User: An aspartate sits on a helix of a plasmid stabilization protein from Cyanophyceae, beside a stretch of hydrophobic surface. How does this nanobody meet the site?

Target sequence: MSNYSLTDQAIEDINEICDYLSNFNLDSATEFLNSIENKCQFLAQFPNMGRSYAELLPELRGISVNPYIIFYRLIKDDVEIIRVVNGYRNIESLFSESDI

Starting nanobody: EVKLVESGGGLVQPGGSLRLSCAASGRTEHIILMGWYRQTPGKQRDLVAGIGSKGSTFYGDSVKGRFTISRDNTKNTVYLQMNSLKPEDTAVYYCAARRITRNAVGGPLYWGQGTQVTVSS

Expert: That residue is target Asp19, which meets the binder's CDR2 loop, while CDR3 reaches target Tyr4, Leu6 and Glu37. All structures here are modelled, and every statement about binding is a prediction from those models, not a measurement. Numbering runs sequentially along each chain.

User: Binder Ser53 hydrogen-bonds to target Asn15, and Phe58 rests against target Ser22 and Leu26. What does Ser53His + Phe58Thr do?

Expert: Predicted affinity is about the same, so the starting design remains the template, the best design so far, on which each candidate is built. His53 only grazes target Asn15 and Asp19, Thr58 keeps target Leu26, and binder Leu33 leaves target Cys18. Neither the serine's hydrogen bond nor the aromatic ring seems essential.

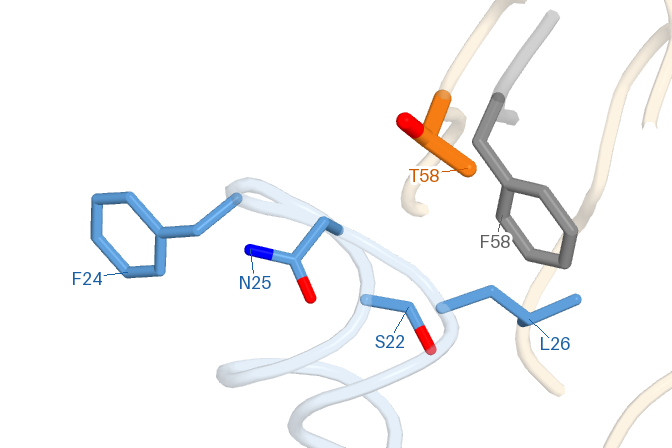
Phe58Thr beside target Ser22 and Leu26, with the old side chain gray, the new one orange and target residues blue. In every panel, a dashed line is a polar contact in that particular model; some don't hold up in repeat predictions, and the text doesn't count them.

User: What about Ser53Glu + Val105Phe? Ser53 bonds to target Asn15. Val105 sits among target Leu6, Ile14, Leu33, Ile36 and Glu37, its backbone bonding to Tyr4 and Glu37.

Expert: The pair is expected to reduce affinity, and the template stays. No reliable bound arrangement emerges, so there are no contacts to interpret. The ring may be too bulky, or the glutamate may be repelled by nearby acidic target residues.

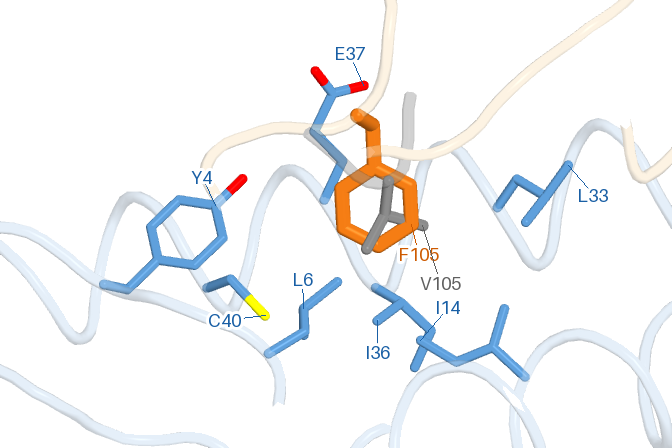
Val105Phe with target Leu6, Ile14, Leu33 and Ile36.

User: And Thr57Ser + Phe58Ser? Binder Thr57 has no lasting contact, and Phe58 lies against target Ser22 and Leu26.

Expert: This candidate is expected to enhance affinity greatly and becomes the template. Ser58 forms a backbone-to-backbone hydrogen bond with target Ser22, and its hydroxyl reaches the backbones of Ser22 and Leu26. Ser57 brushes target Ser22 and Asn23, while the backbones of binder Gly55 and Ser56 gain bonds to target Asp19. Smaller side chains probably let CDR2 settle closer, though neither substitution can take the credit alone.

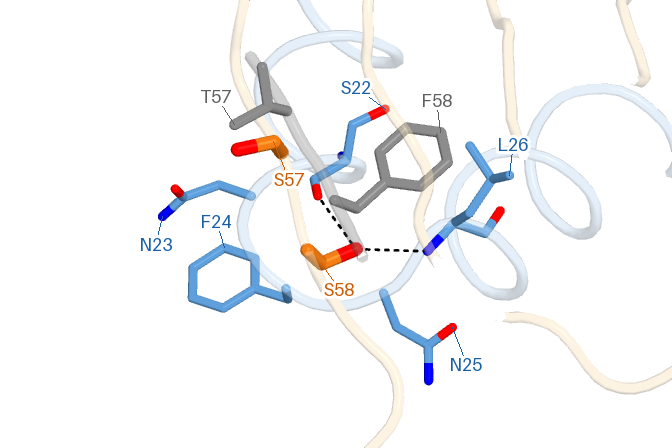
Thr57Ser + Phe58Ser near target Ser22, Asn23 and Leu26.

User: Binder Ser56 now bonds to target Asp19 through both backbone and side chain, and touches Ser22 and Asn23. How does Ser56Gly fare?

Expert: It is expected to enhance affinity and is carried forward. Gly56 keeps only the backbone bond to target Asp19, so the contacts do not explain the gain. Glycine adopts backbone angles that other residues find costly, which may ease strain in the loop.

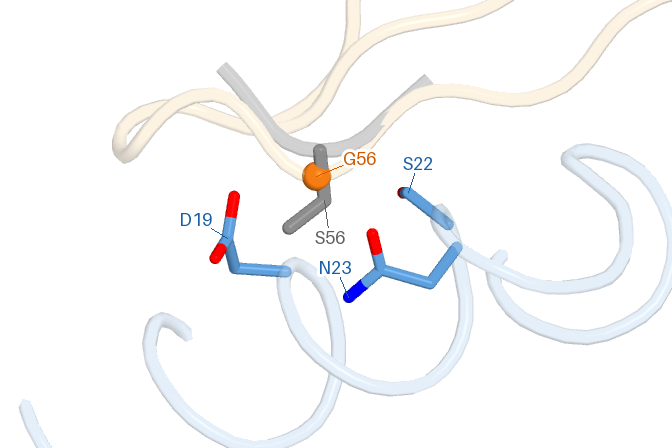
Ser56Gly beside target Asp19, Ser22 and Asn23.

User: Val105 lies against target Leu6, Leu33, Ile36 and Glu37, with backbone bonds to Tyr4 and Glu37. What happens with Val105Tyr?

Expert: Tyrosine is expected to reduce affinity, so valine stays. Tyr105 gives up those contacts and lies against target Gln41, while binder Asn103 loses its bonds to target Tyr4. Binder Ile100 shifts from target Ile11 to Leu6, and Arg98 gains a salt bridge to target Glu37. The ring probably cannot fit where valine sits and displaces CDR3.

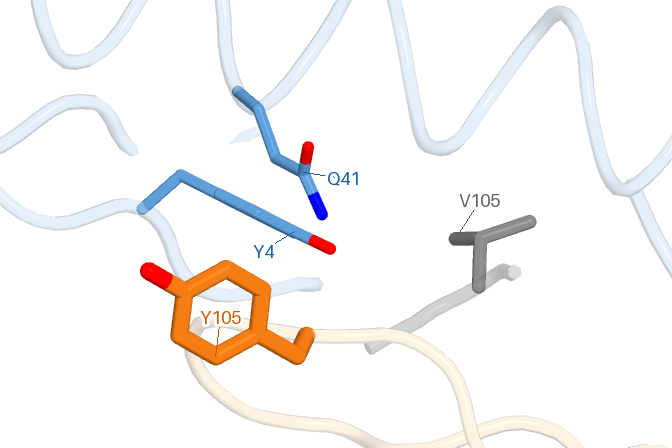
Val105Tyr with target Tyr4 and Gln41, the old binder laid onto the new pose.

User: Binder Ile32 touches target Asn15, Cys18 and Leu33, and the Gly56 backbone bonds to target Asp19. What comes of Ile32Val + Gly56Ser?

Expert: Affinity is expected to hold roughly steady, and the template is unchanged. Val32 keeps target Asn15 and Cys18, binder Leu33 regains Cys18, and Ser56 recovers its earlier contacts. Since glycine alone is favored over serine at 56, valine may be offsetting a cost, but that is an inference.

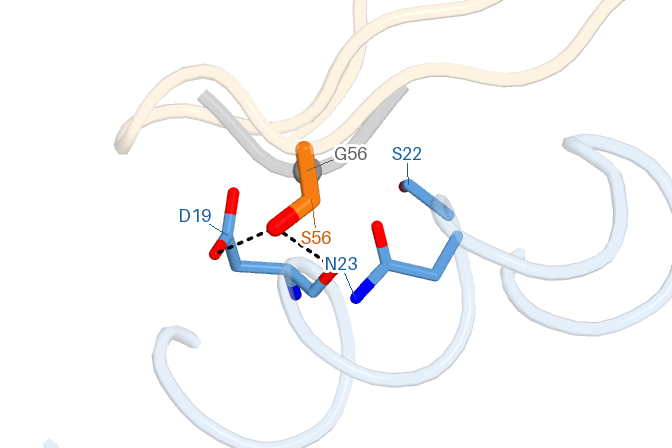
Gly56Ser near target Asp19, Ser22 and Asn23.

User: What if the pair is Gly56Ser + Ser57Thr? The backbones of these binder residues bond to target Asp19 and Asn23, respectively.

Expert: That combination is expected to reduce affinity sharply and is dropped. Ser56 again makes its extra contacts, but Thr57 only skims target Ser22 and Asn23. Binder Ser58 loses its backbone-to-backbone bond with target Ser22 and picks up contact with Asn25. Threonine branches next to the backbone and may hinder close pairing, although its effect is not isolated here.

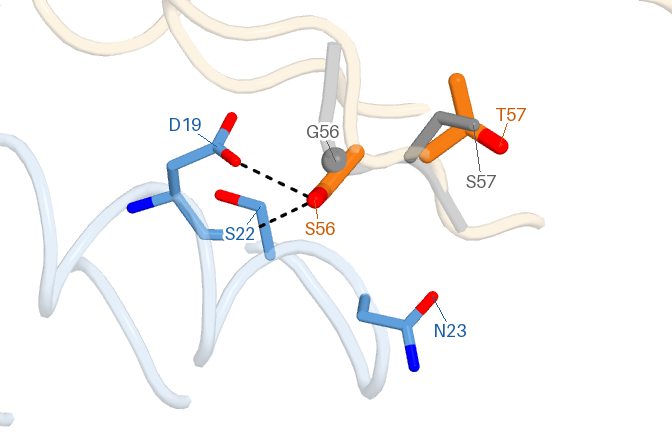
Gly56Ser + Ser57Thr with target Asp19, Ser22 and Asn23.

User: In CDR3, Arg102 bonds to the backbone of target Leu6 and forms a salt bridge with target Asp8. What does Arg102His change?

Expert: Little in predicted affinity, so arginine remains. His102 keeps the backbone pairing with target Leu6, hydrogen-bonds to Asp8 and touches Ile11, while binder Asn103 loses a bond to target Tyr4. The salt bridge appears replaceable when the backbone pairing and a polar contact survive.

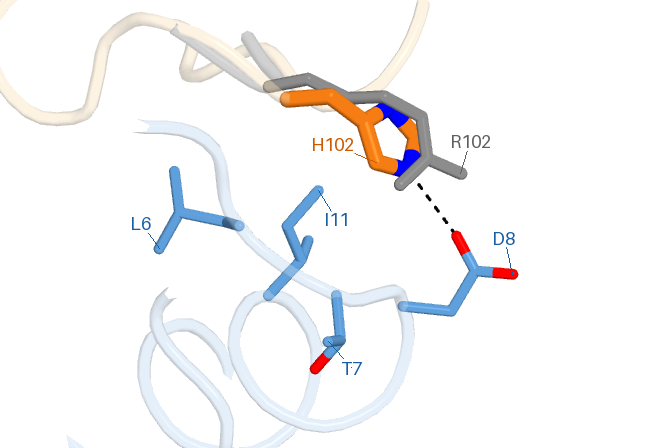
Arg102His beside target Leu6, Asp8 and Ile11.

User: How about Ile32Phe, at the CDR1 residue touching target Asn15, Cys18 and Leu33?

Expert: It is expected to leave affinity much as it is, and is not kept. Phe32 holds on to target Asn15 but otherwise turns to Ile11 and Ile14. Binder Ile100 loses target Ile14, and Arg102 gains packing against target Leu6. This looks like an even exchange of hydrophobic contacts.

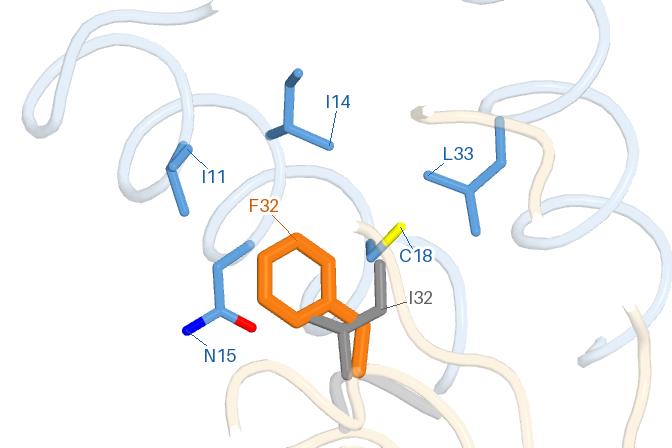
Ile32Phe among target Ile11, Ile14, Asn15 and Cys18.

User: Ile32 has those same starting contacts, and binder Ala104 only grazes target Tyr4 and Glu37. What is the prediction for Ile32Val + Ala104Asn?

Expert: Together they are expected to enhance affinity, and both enter the template. The Asn104 backbone bonds to target Tyr4. Val32 touches target Asn15 and Cys18, and binder Leu33 trades target Leu33 for Cys18. Asparagine may help shape the CDR3 turn, and valine may make room for its neighbor, but their contributions cannot be separated.

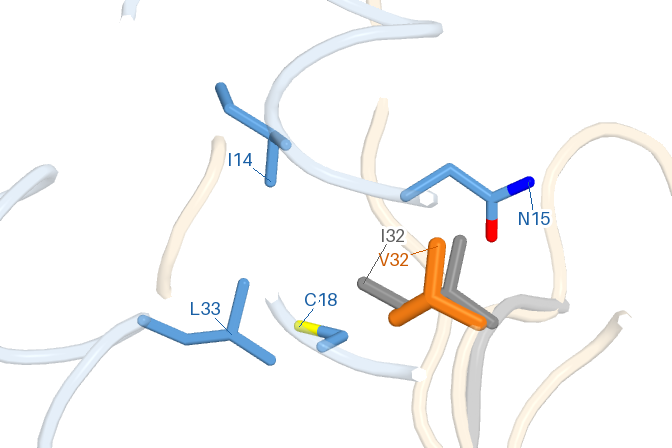
Ile32Val with target Asn15, Cys18 and Leu33.

User: Binder Ser57 now brushes target Ser22 and Asn23, and Ser58 bonds to the Ser22 backbone through both backbone and hydroxyl. What follows from Ser57Thr + Ser58Asn?

Expert: This candidate is expected to reduce affinity, so both serines stay. Thr57 makes the same light contacts, but Asn58 bonds to the backbone of target Phe24 and rests against Phe24 and Asn25. Losing the pairing with target Ser22 is a plausible cause, and either substitution could be responsible.

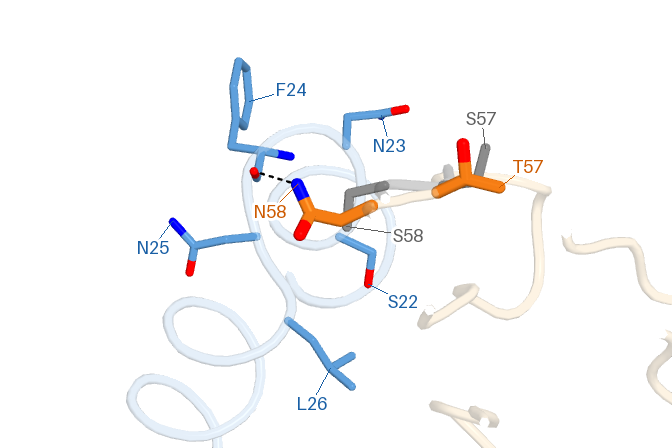
Ser57Thr + Ser58Asn near target Ser22, Phe24 and Asn25.

User: And Val105Ala? The valine contacts target Leu6, Ile14, Leu33, Ile36 and Glu37, and its backbone still bonds to Tyr4 and Glu37.

Expert: No real change in affinity is expected, and the template keeps valine. Ala105 retains the backbone bonds but packs only against target Ile36. Elsewhere, binder Val32 moves from target Cys18 to Leu33, and Ser58 gains a bond to the backbone of target Leu26. Placing the backbone seems to matter more at 105 than filling the hydrophobic space.

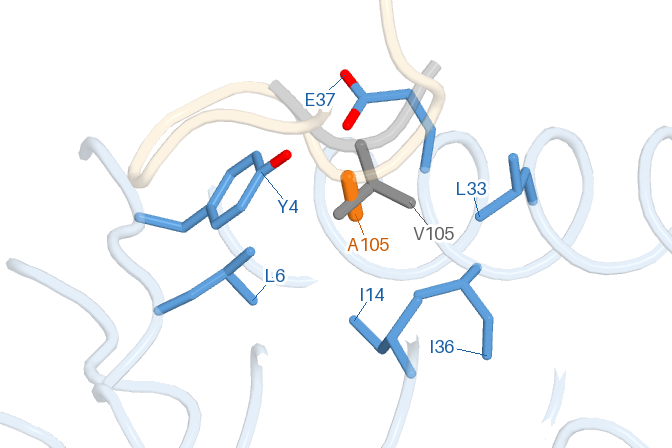
Val105Ala among target Tyr4, Leu6, Ile36 and Glu37.

User: Binder Gly52 lies just within reach of target Asp19 and Ser22, and Asn103 hydrogen-bonds to target Tyr4. How does Gly52Tyr + Asn103Trp do?

Expert: It is expected to reduce affinity by a wide margin and is set aside. Tyr52 spreads over target Cys18, Asp19, Ser22, Leu26 and Ala29, while Trp103 touches target Ser5 without bonding to Tyr4. Binder Ser58 gains contact with target Leu26, but binder Leu33 loses target Cys18 and Ala29, and Ser53 loses its bond to target Asn15. Either ring may disrupt more than it adds.

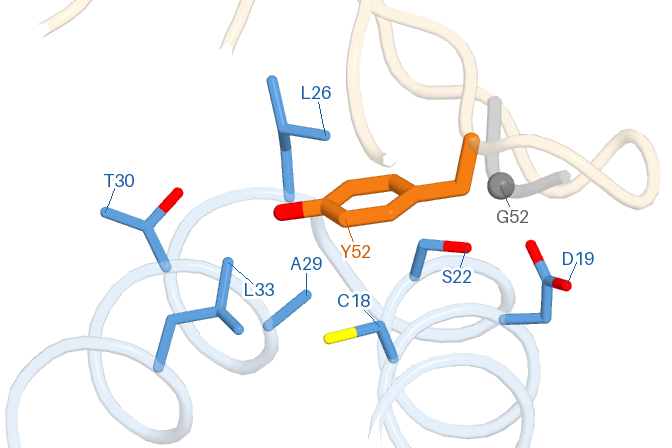
Gly52Tyr with target Cys18, Asp19, Ser22, Leu26 and Ala29.

User: Binder Lys54 forms salt bridges with target Glu12 and Glu16, and both touches and bonds to Asp19. What about Lys54Arg?

Expert: Predicted affinity stays about level, and lysine is retained. Arg54 preserves those interactions and adds packing against target Glu16, while binder Arg102 picks up target Ile11. Either positive side chain appears to suit this acidic patch.

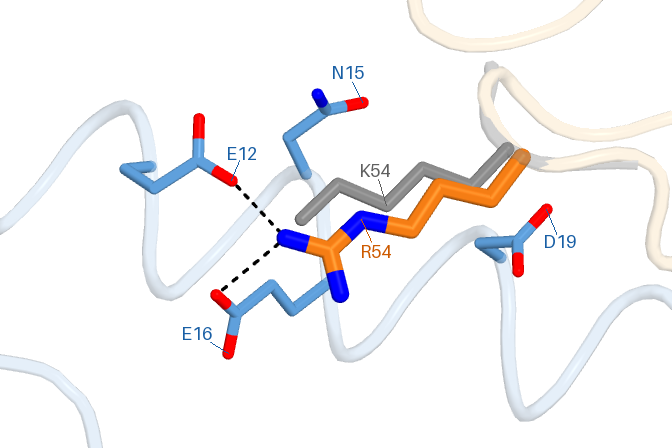
Lys54Arg beside target Glu12, Glu16 and Asp19.

User: What does Gly52Gln do, given the glycine's faint contact with target Asp19 and Ser22?

Expert: The substitution is expected to reduce affinity severely, so glycine stays. Gln52 hydrogen-bonds to target Asn15 and presses against Cys18, Asp19 and Ser22. However, binder Val32 loses target Asn15 and Cys18, and binder Leu33 loses target Ala29. As with tyrosine, a large side chain here probably wedges CDR1 away from the target.

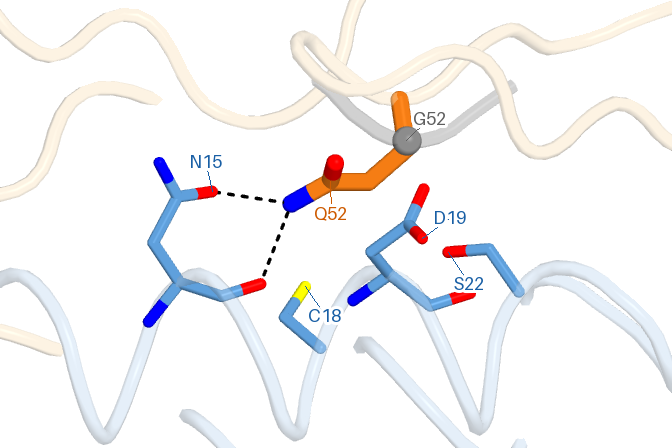
Gln52 replacing glycine near target Asn15, Cys18, Asp19 and Ser22.

User: Binder Arg98 rests on target Leu33 and hydrogen-bonds to target Asn34. What is the effect of Arg98Thr?

Expert: It is expected to be roughly neutral for affinity, leaving the template as it is. Thr98 keeps target Leu33 but not Asn34, and binder Gly106 loses its backbone bond to target Glu37. Those polar contacts seem to contribute little on balance.

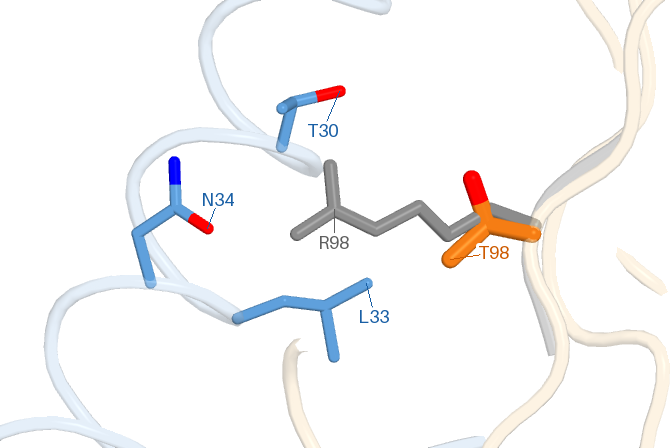
Arg98Thr with target Thr30, Leu33 and Asn34.

User: Which design comes out best overall?

Expert: The one carrying Ile32Val + Ser56Gly + Thr57Ser + Phe58Ser + Ala104Asn. These substitutions are expected to enhance affinity greatly over the start, and the interface is modelled with confidence.

Final nanobody: EVKLVESGGGLVQPGGSLRLSCAASGRTEHIVLMGWYRQTPGKQRDLVAGIGSKGGSSYGDSVKGRFTISRDNTKNTVYLQMNSLKPEDTAVYYCAARRITRNNVGGPLYWGQGTQVTVSS

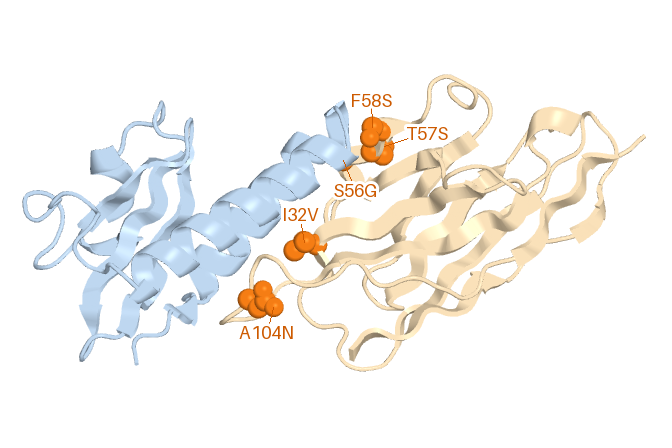
The final complex, with the target pale blue, the binder pale orange and the side chains that differ from the start as orange spheres.

User: So what does this target want from a binder?

Expert: The predictions favor loops that come close enough to hydrogen-bond through their backbones. In CDR2, residues 53 to 56 gather around target Asp19, and Ser58 pairs with target Ser22. Small residues suit that arrangement: glycine at 52 and 56, and serine at 57 and 58. Lysine or arginine at 54 complements target Glu12 and Glu16.

In CDR3, the backbone of residues 102 to 105 holds target Leu6, Tyr4 and Glu37. The favored design has asparagines at 103 and 104, while 102 accepts arginine or histidine and 105 takes valine or alanine. Binder Val32, Leu33, Leu47 and Ile100 supply hydrophobic contact with the target's helices, with some latitude in size at 32.

The predictions argue against bulk at 52, aromatic rings at 105, and changes at 57 and 58 that break the pairing with target Ser22. Extra side-chain contacts appear to be a poor trade here when they displace the neighboring loop.